User: The target is the anti-sigma factor antagonist from an Actinomycetes bacterium.

Target sequence: MNVPGTEPLSLTATRTDERTHLVTVVGDVDLATAARLAEYLDQFEDRNVVVDLSSVWFLDSSGIQALLAAHRRIERRGGVLTIRGATPIVQKVLRVTGLDQVLSLEGHD

Starting antibody Fv: VH: EVQLQQSGAELVKPGASVKLSCKASGYIFRYDPFHWVKQRPGQGLEWIGLIIRYNGETYYNEKFKTRATLTVDKSSSTAYMQLSSLTSEDSAVYYCARQETRSPNALMDVWGTGTTVTVSS VL: QIVLTQSPALMAASPGEKVTITCSVSSSINTKHLHWYQQKSETSPKPWIYGASNLVSGVPIRFSGSGSGTSYSLTISSLEAEDAATYYCQQSSEFPFTFGGGTKLEIK

Model: All structures and outcomes here are model predictions, untested by experiment.

User: Numbering is sequential along each chain, with H: for heavy, L: for light and no prefix for the target. The first candidate makes L:E94T, L:F95I and L:F97I. L:E94 grazes P88, L:F95 packs against P88 and I89, and L:F97 against W57. Is predicted binding up, down or flat?

Model: Far down, with no reliable pose. Removing both CDR-L3 rings may leave this hydrophobic patch poorly covered. The starting design remains the template, the best so far.

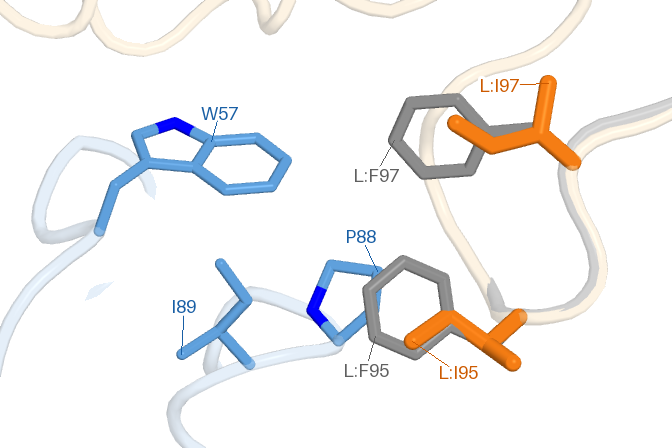
L:F95I and L:F97I overlaid on the starting pose near W57, P88 and I89, with old side chains gray, new ones orange and target residues blue. Each close-up shows one of several predicted models, with close polar atoms joined by dashes; the discussion ignores those that don't recur across predictions.

User: H:Y31 lies against D28 and F58 and hydrogen-bonds to D30, while L:S93 brushes P88, Q91 and H108. Is the H:Y31M, L:S93W candidate predicted to bind worse than the template?

Model: Yes, much worse, and its placement is uncertain. Methionine lacks the hydroxyl that bonds to D30, and tryptophan may be too bulky.

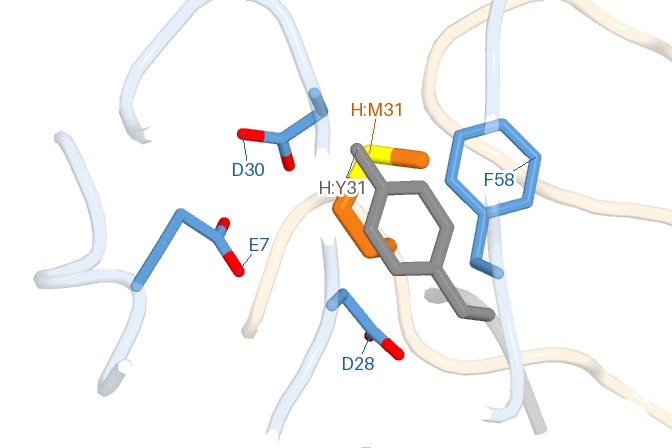
H:Y31M with E7, D28, D30 and F58.

User: Evaluate H:Y31R with L:S93R at those same positions: better, worse or equivalent in the model?

Model: A worse predicted binder. H:R31 forms salt bridges with D28 and D30, and L:R93 bonds to the G107 backbone, but H:L50 leaves I89. These favorable-looking new contacts don't explain the decline.

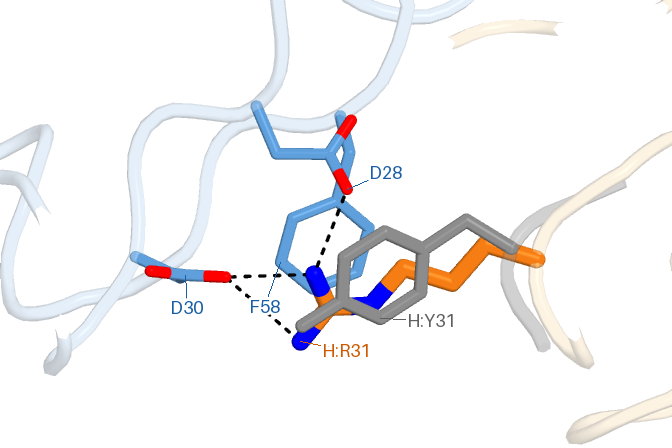
H:Y31R with D28, D30 and F58.

User: H:A106 rests on W57 and L:N30 on H108. Is modelled binding worse or better with H:A106S and L:N30D?

Model: Worse. H:S106 still meets W57, but L:D30 finds no stable partner and L:K32 loses its bond to S55. Added negative charge may suit this acidic target poorly.

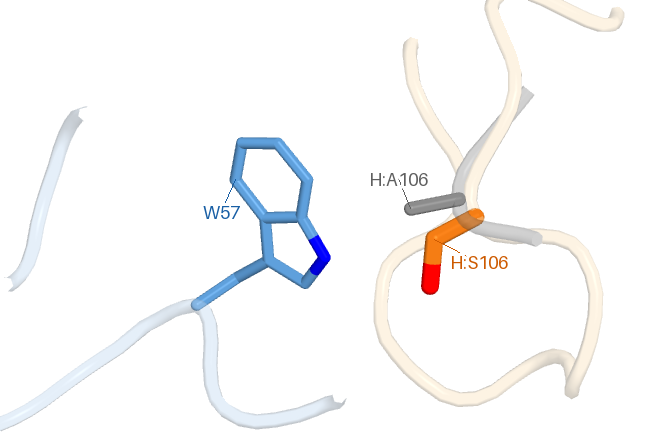
H:A106S beside W57.

User: Next, H:Y31K replaces the tyrosine at D28, D30 and F58, and L:S92M replaces a serine skimming W57 and P88. Does predicted binding go up, down or stay flat?

Model: Up, and both substitutions enter the template. H:K31 keeps the packing and forms a salt bridge with D30, while L:M92 makes only slight contact. Elsewhere, H:I52 reaches F58, the H:P104 backbone bonds to S55, and L:H33 bonds to the S54 backbone. Lysine plausibly suits the aspartates, but the arginine candidate fared worse, so charge alone is no guarantee, and neither substitution is isolated.

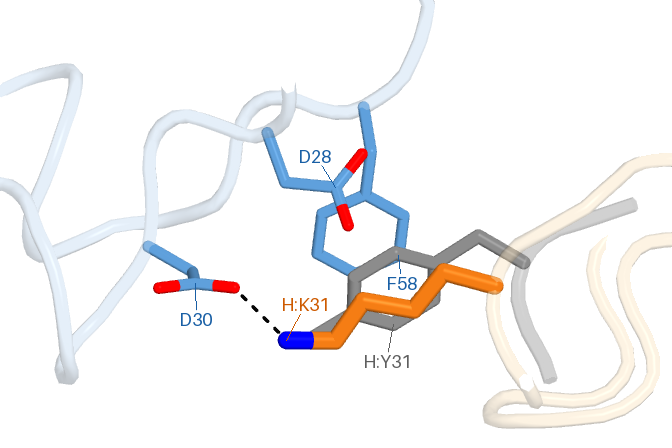
H:Y31K with D28, D30 and F58.

User: H:P104 contacts V26 and S55, H:A106 contacts W57, and L:K32 bonds to S54 and S55. Is the H:P104G, H:A106T, L:K32N candidate expected to bind worse than this new template?

Model: Yes, worse. H:T106 keeps W57, but H:G104 gives up V26 and L:N32 bonds only to S54. The pose shifts, taking H:L50 off I89 and H:I52 off F58. Trading rigid proline for glycine may loosen CDR-H3.

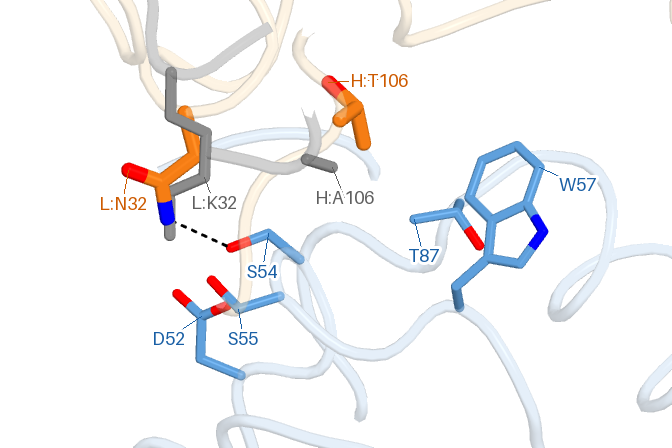
L:K32N and H:A106T with S54, S55 and W57.

User: H:Y59 packs against I89 and K92, L:S93 grazes P88, and L:F97 covers W57 and P88. How do H:Y59F, L:S93V and L:F97Y rate: better, worse or equivalent?

Model: A far worse predicted binder. H:F59 keeps its partners and L:V93 reaches H108, but L:Y97 loses W57 and L:H33 stops packing against S54. Tyrosine's hydroxyl may fit badly at L:97, though the contacts hardly explain so large a fall.

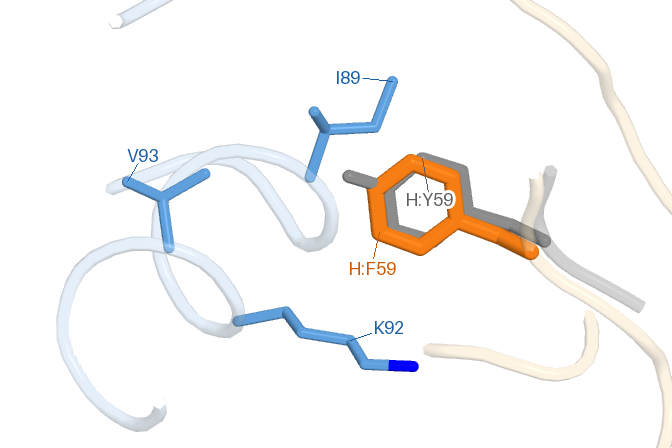
H:Y59F with I89, K92 and V93.

User: H:K31 pairs with D30, while H:T101 and H:A106 lean on W57. Is computed binding worse or better with H:K31H, H:T101R and H:A106I?

Model: Much worse. H:H31 hydrogen-bonds to D28 and H:R101 forms a salt bridge there, but the D30 bridge disappears, H:I106 loses W57 and H:Y54 leaves F58. Mostly neutral histidine is probably a poor stand-in for lysine, and isoleucine may not fit beside W57.

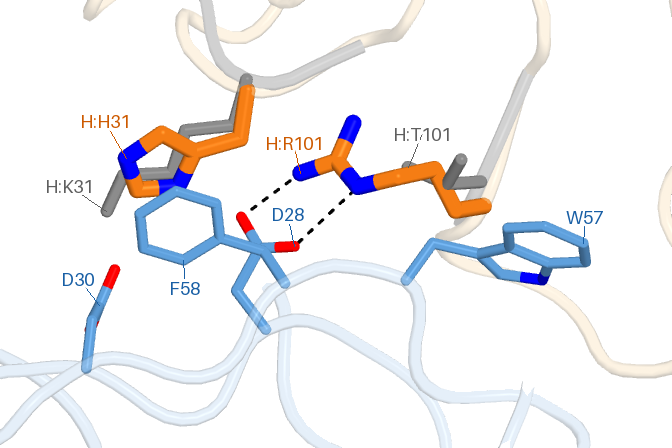
H:K31H and H:T101R with D28, D30, W57 and F58.

User: H:P33 is at the edge of I89, and H:I52 and H:Y54 sit against F58. What is predicted for H:P33A, H:I52L and H:Y54M: up, down or flat?

Model: Down. H:L52 and H:M54 still meet F58, but H:A33 has no lasting contact, and the bonds from H:P104 and L:K32 to S55 vanish. Alanine is probably too short to reach I89.

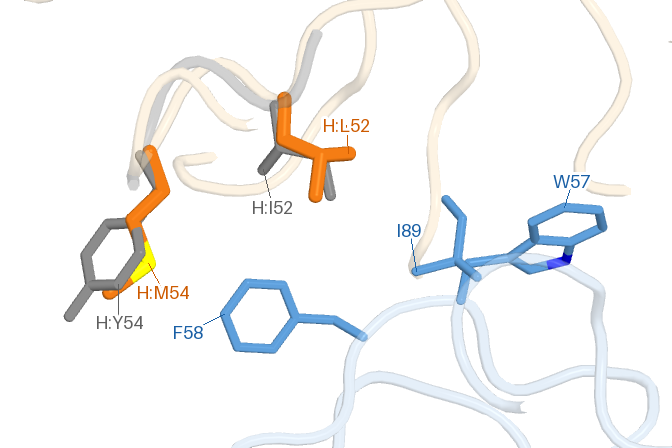
H:I52L and H:Y54M with W57, F58 and I89.

User: L:H33 packs against S54 and W57 and bonds to the S54 backbone; L:F95 spans P88 and I89. Is the L:H33K, L:F95L candidate a worse binder in the model?

Model: Yes, far worse. L:K33 keeps the backbone bond and W57, but L:L95 misses I89 and L:K32 lets go of S54 and S55. Adjacent lysines may repel each other, and leucine seems too short.

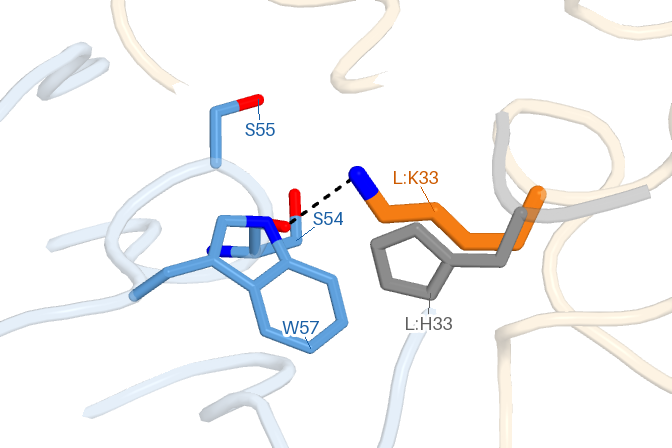
L:H33K with S54, S55 and W57.

User: H:A106 touches W57, and L:S28 is only faintly in touch with H108. Evaluate H:A106W with L:S28L: better, worse or equivalent?

Model: A much worse predicted binder. L:L28 stays marginal, while H:W106 spreads across S55, V56, W57 and T87. The pose moves, costing H:L50 its contact with I89 and H:P104 its bond to S55. The large ring probably forces the partners to rearrange.

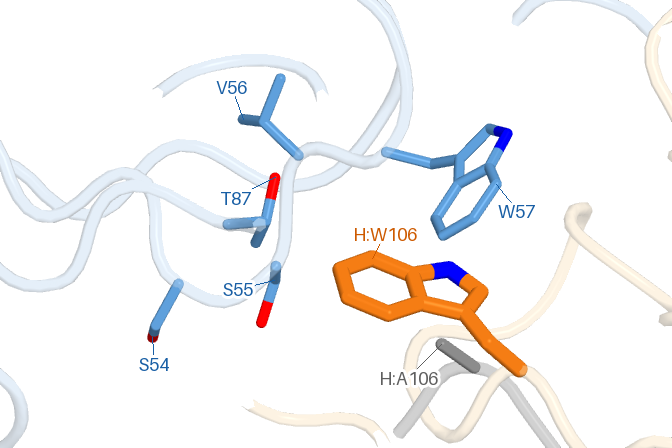
H:A106W with S54, S55, V56, W57 and T87.

User: L:E94 skims P88, and L:F95 covers P88 and I89. Is binding expected to be worse or better with L:E94M and L:F95L?

Model: Worse. L:M94 remains peripheral, L:L95 again misses I89, and L:K32 loses S55. The repeat suggests that reaching both P88 and I89 takes phenylalanine's length.

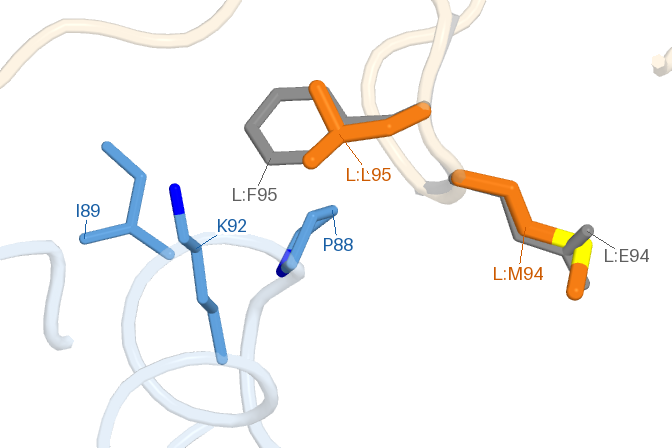
L:F95L and L:E94M with P88, I89 and K92.

User: H:K31 pairs with D30, H:Q99 lies against W57, and H:R102 brushes V26. With H:K31Y, H:Q99I and H:R102P, is modelled binding up, down or flat?

Model: Sharply down. H:Y31 trades the salt bridge for a hydrogen bond, H:P102 only grazes E7, P8 and G27, and both H:I99 and H:T101 lose W57. Proline may distort CDR-H3, and removing positive charge probably hurts too.

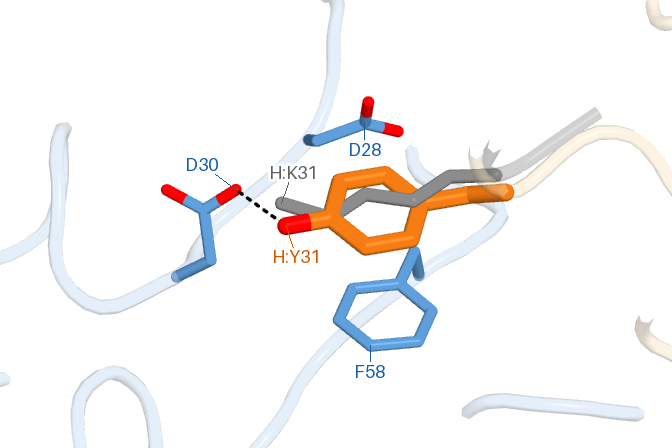
H:K31Y with D28, D30 and F58.

User: H:I52 contacts F58, H:Y59 contacts I89 and K92, and L:H33 contacts S54 and W57. Is the H:I52R, H:Y59I, L:H33R candidate predicted to bind worse than the template?

Model: Yes, far worse, with no dependable pose. Long, charged arginines may be hard to accommodate beside F58 and W57, and isoleucine lacks tyrosine's broad face.

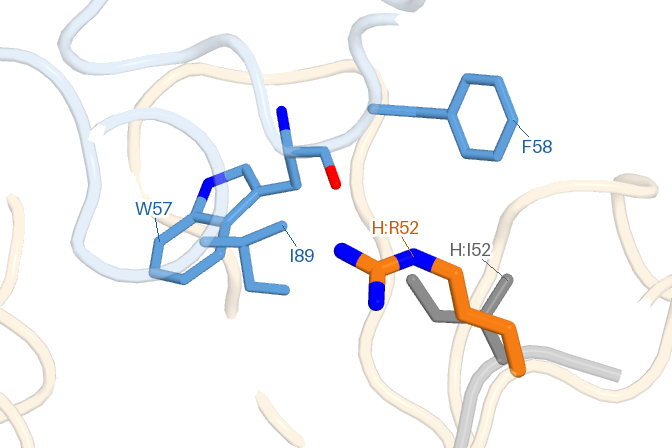
H:I52R overlaid on the template's pose near W57, F58 and I89.

User: H:P33 grazes I89, L:K32 bonds to S54 and S55, and L:F97 packs against W57 and P88. Evaluate H:P33L, L:K32N and L:F97L: better, worse or equivalent?

Model: A better predicted binder, so all three join the template. H:L33 packs against W57 and I89, L:N32 keeps S54, and L:L97 merely brushes P88. H:K31 adds a salt bridge with D28 and L:H33 reaches T87, although H:I52, H:P104 and H:A106 lose contacts with F58, S55 and W57, respectively. H:L33 may take over the covering of W57, making the L:97 ring dispensable. L:K32N also appears in a weaker candidate, and no substitution can be credited alone.

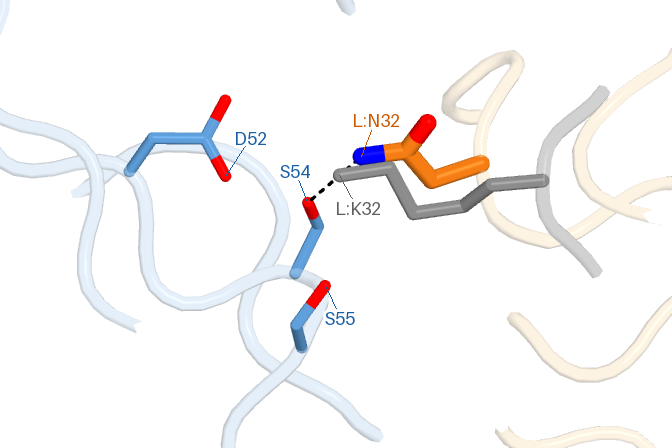
L:K32N with D52, S54 and S55.

User: Which design is best overall?

Model: This last one, carrying H:Y31K, H:P33L, L:K32N, L:S92M and L:F97L. It has a confidently modelled interface and is predicted to bind far better than the starting design.

Final sequence: VH: EVQLQQSGAELVKPGASVKLSCKASGYIFRKDLFHWVKQRPGQGLEWIGLIIRYNGETYYNEKFKTRATLTVDKSSSTAYMQLSSLTSEDSAVYYCARQETRSPNALMDVWGTGTTVTVSS VL: QIVLTQSPALMAASPGEKVTITCSVSSSINTNHLHWYQQKSETSPKPWIYGASNLVSGVPIRFSGSGSGTSYSLTISSLEAEDAATYYCQQMSEFPLTFGGGTKLEIK

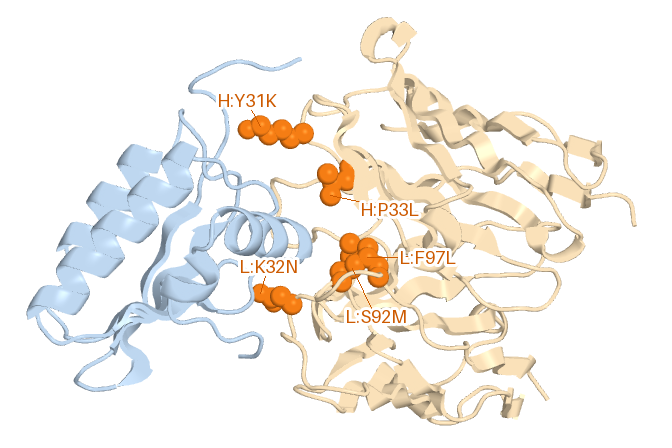
The final complex, with the target pale blue, the binder pale orange and side chains that differ from the start as orange spheres.

User: What does this target want from a binder?

Model: The predictions favor close packing around W57, P88 and I89: leucine at H:33, methionine at L:92, phenylalanine at L:95 and tyrosine at H:59, with H:Q99 and H:T101 also against W57. They favor positive charge along the acidic edge, where H:K31 pairs with D28 and D30 while packing against F58, and H:R30 pairs with E7. Compact polar side chains at L:N32 and L:H33 supply hydrogen bonds to S54.

Since substitutions always come in groups, the cautions are tentative. The predictions argue against shortening L:F95, enlarging H:A106 or L:S93, putting long basic side chains at L:33, and swapping the CDR-H3 residues H:R102 for proline or H:P104 for glycine. Extra salt bridges or bulk are not expected to help when they disturb the surrounding fit.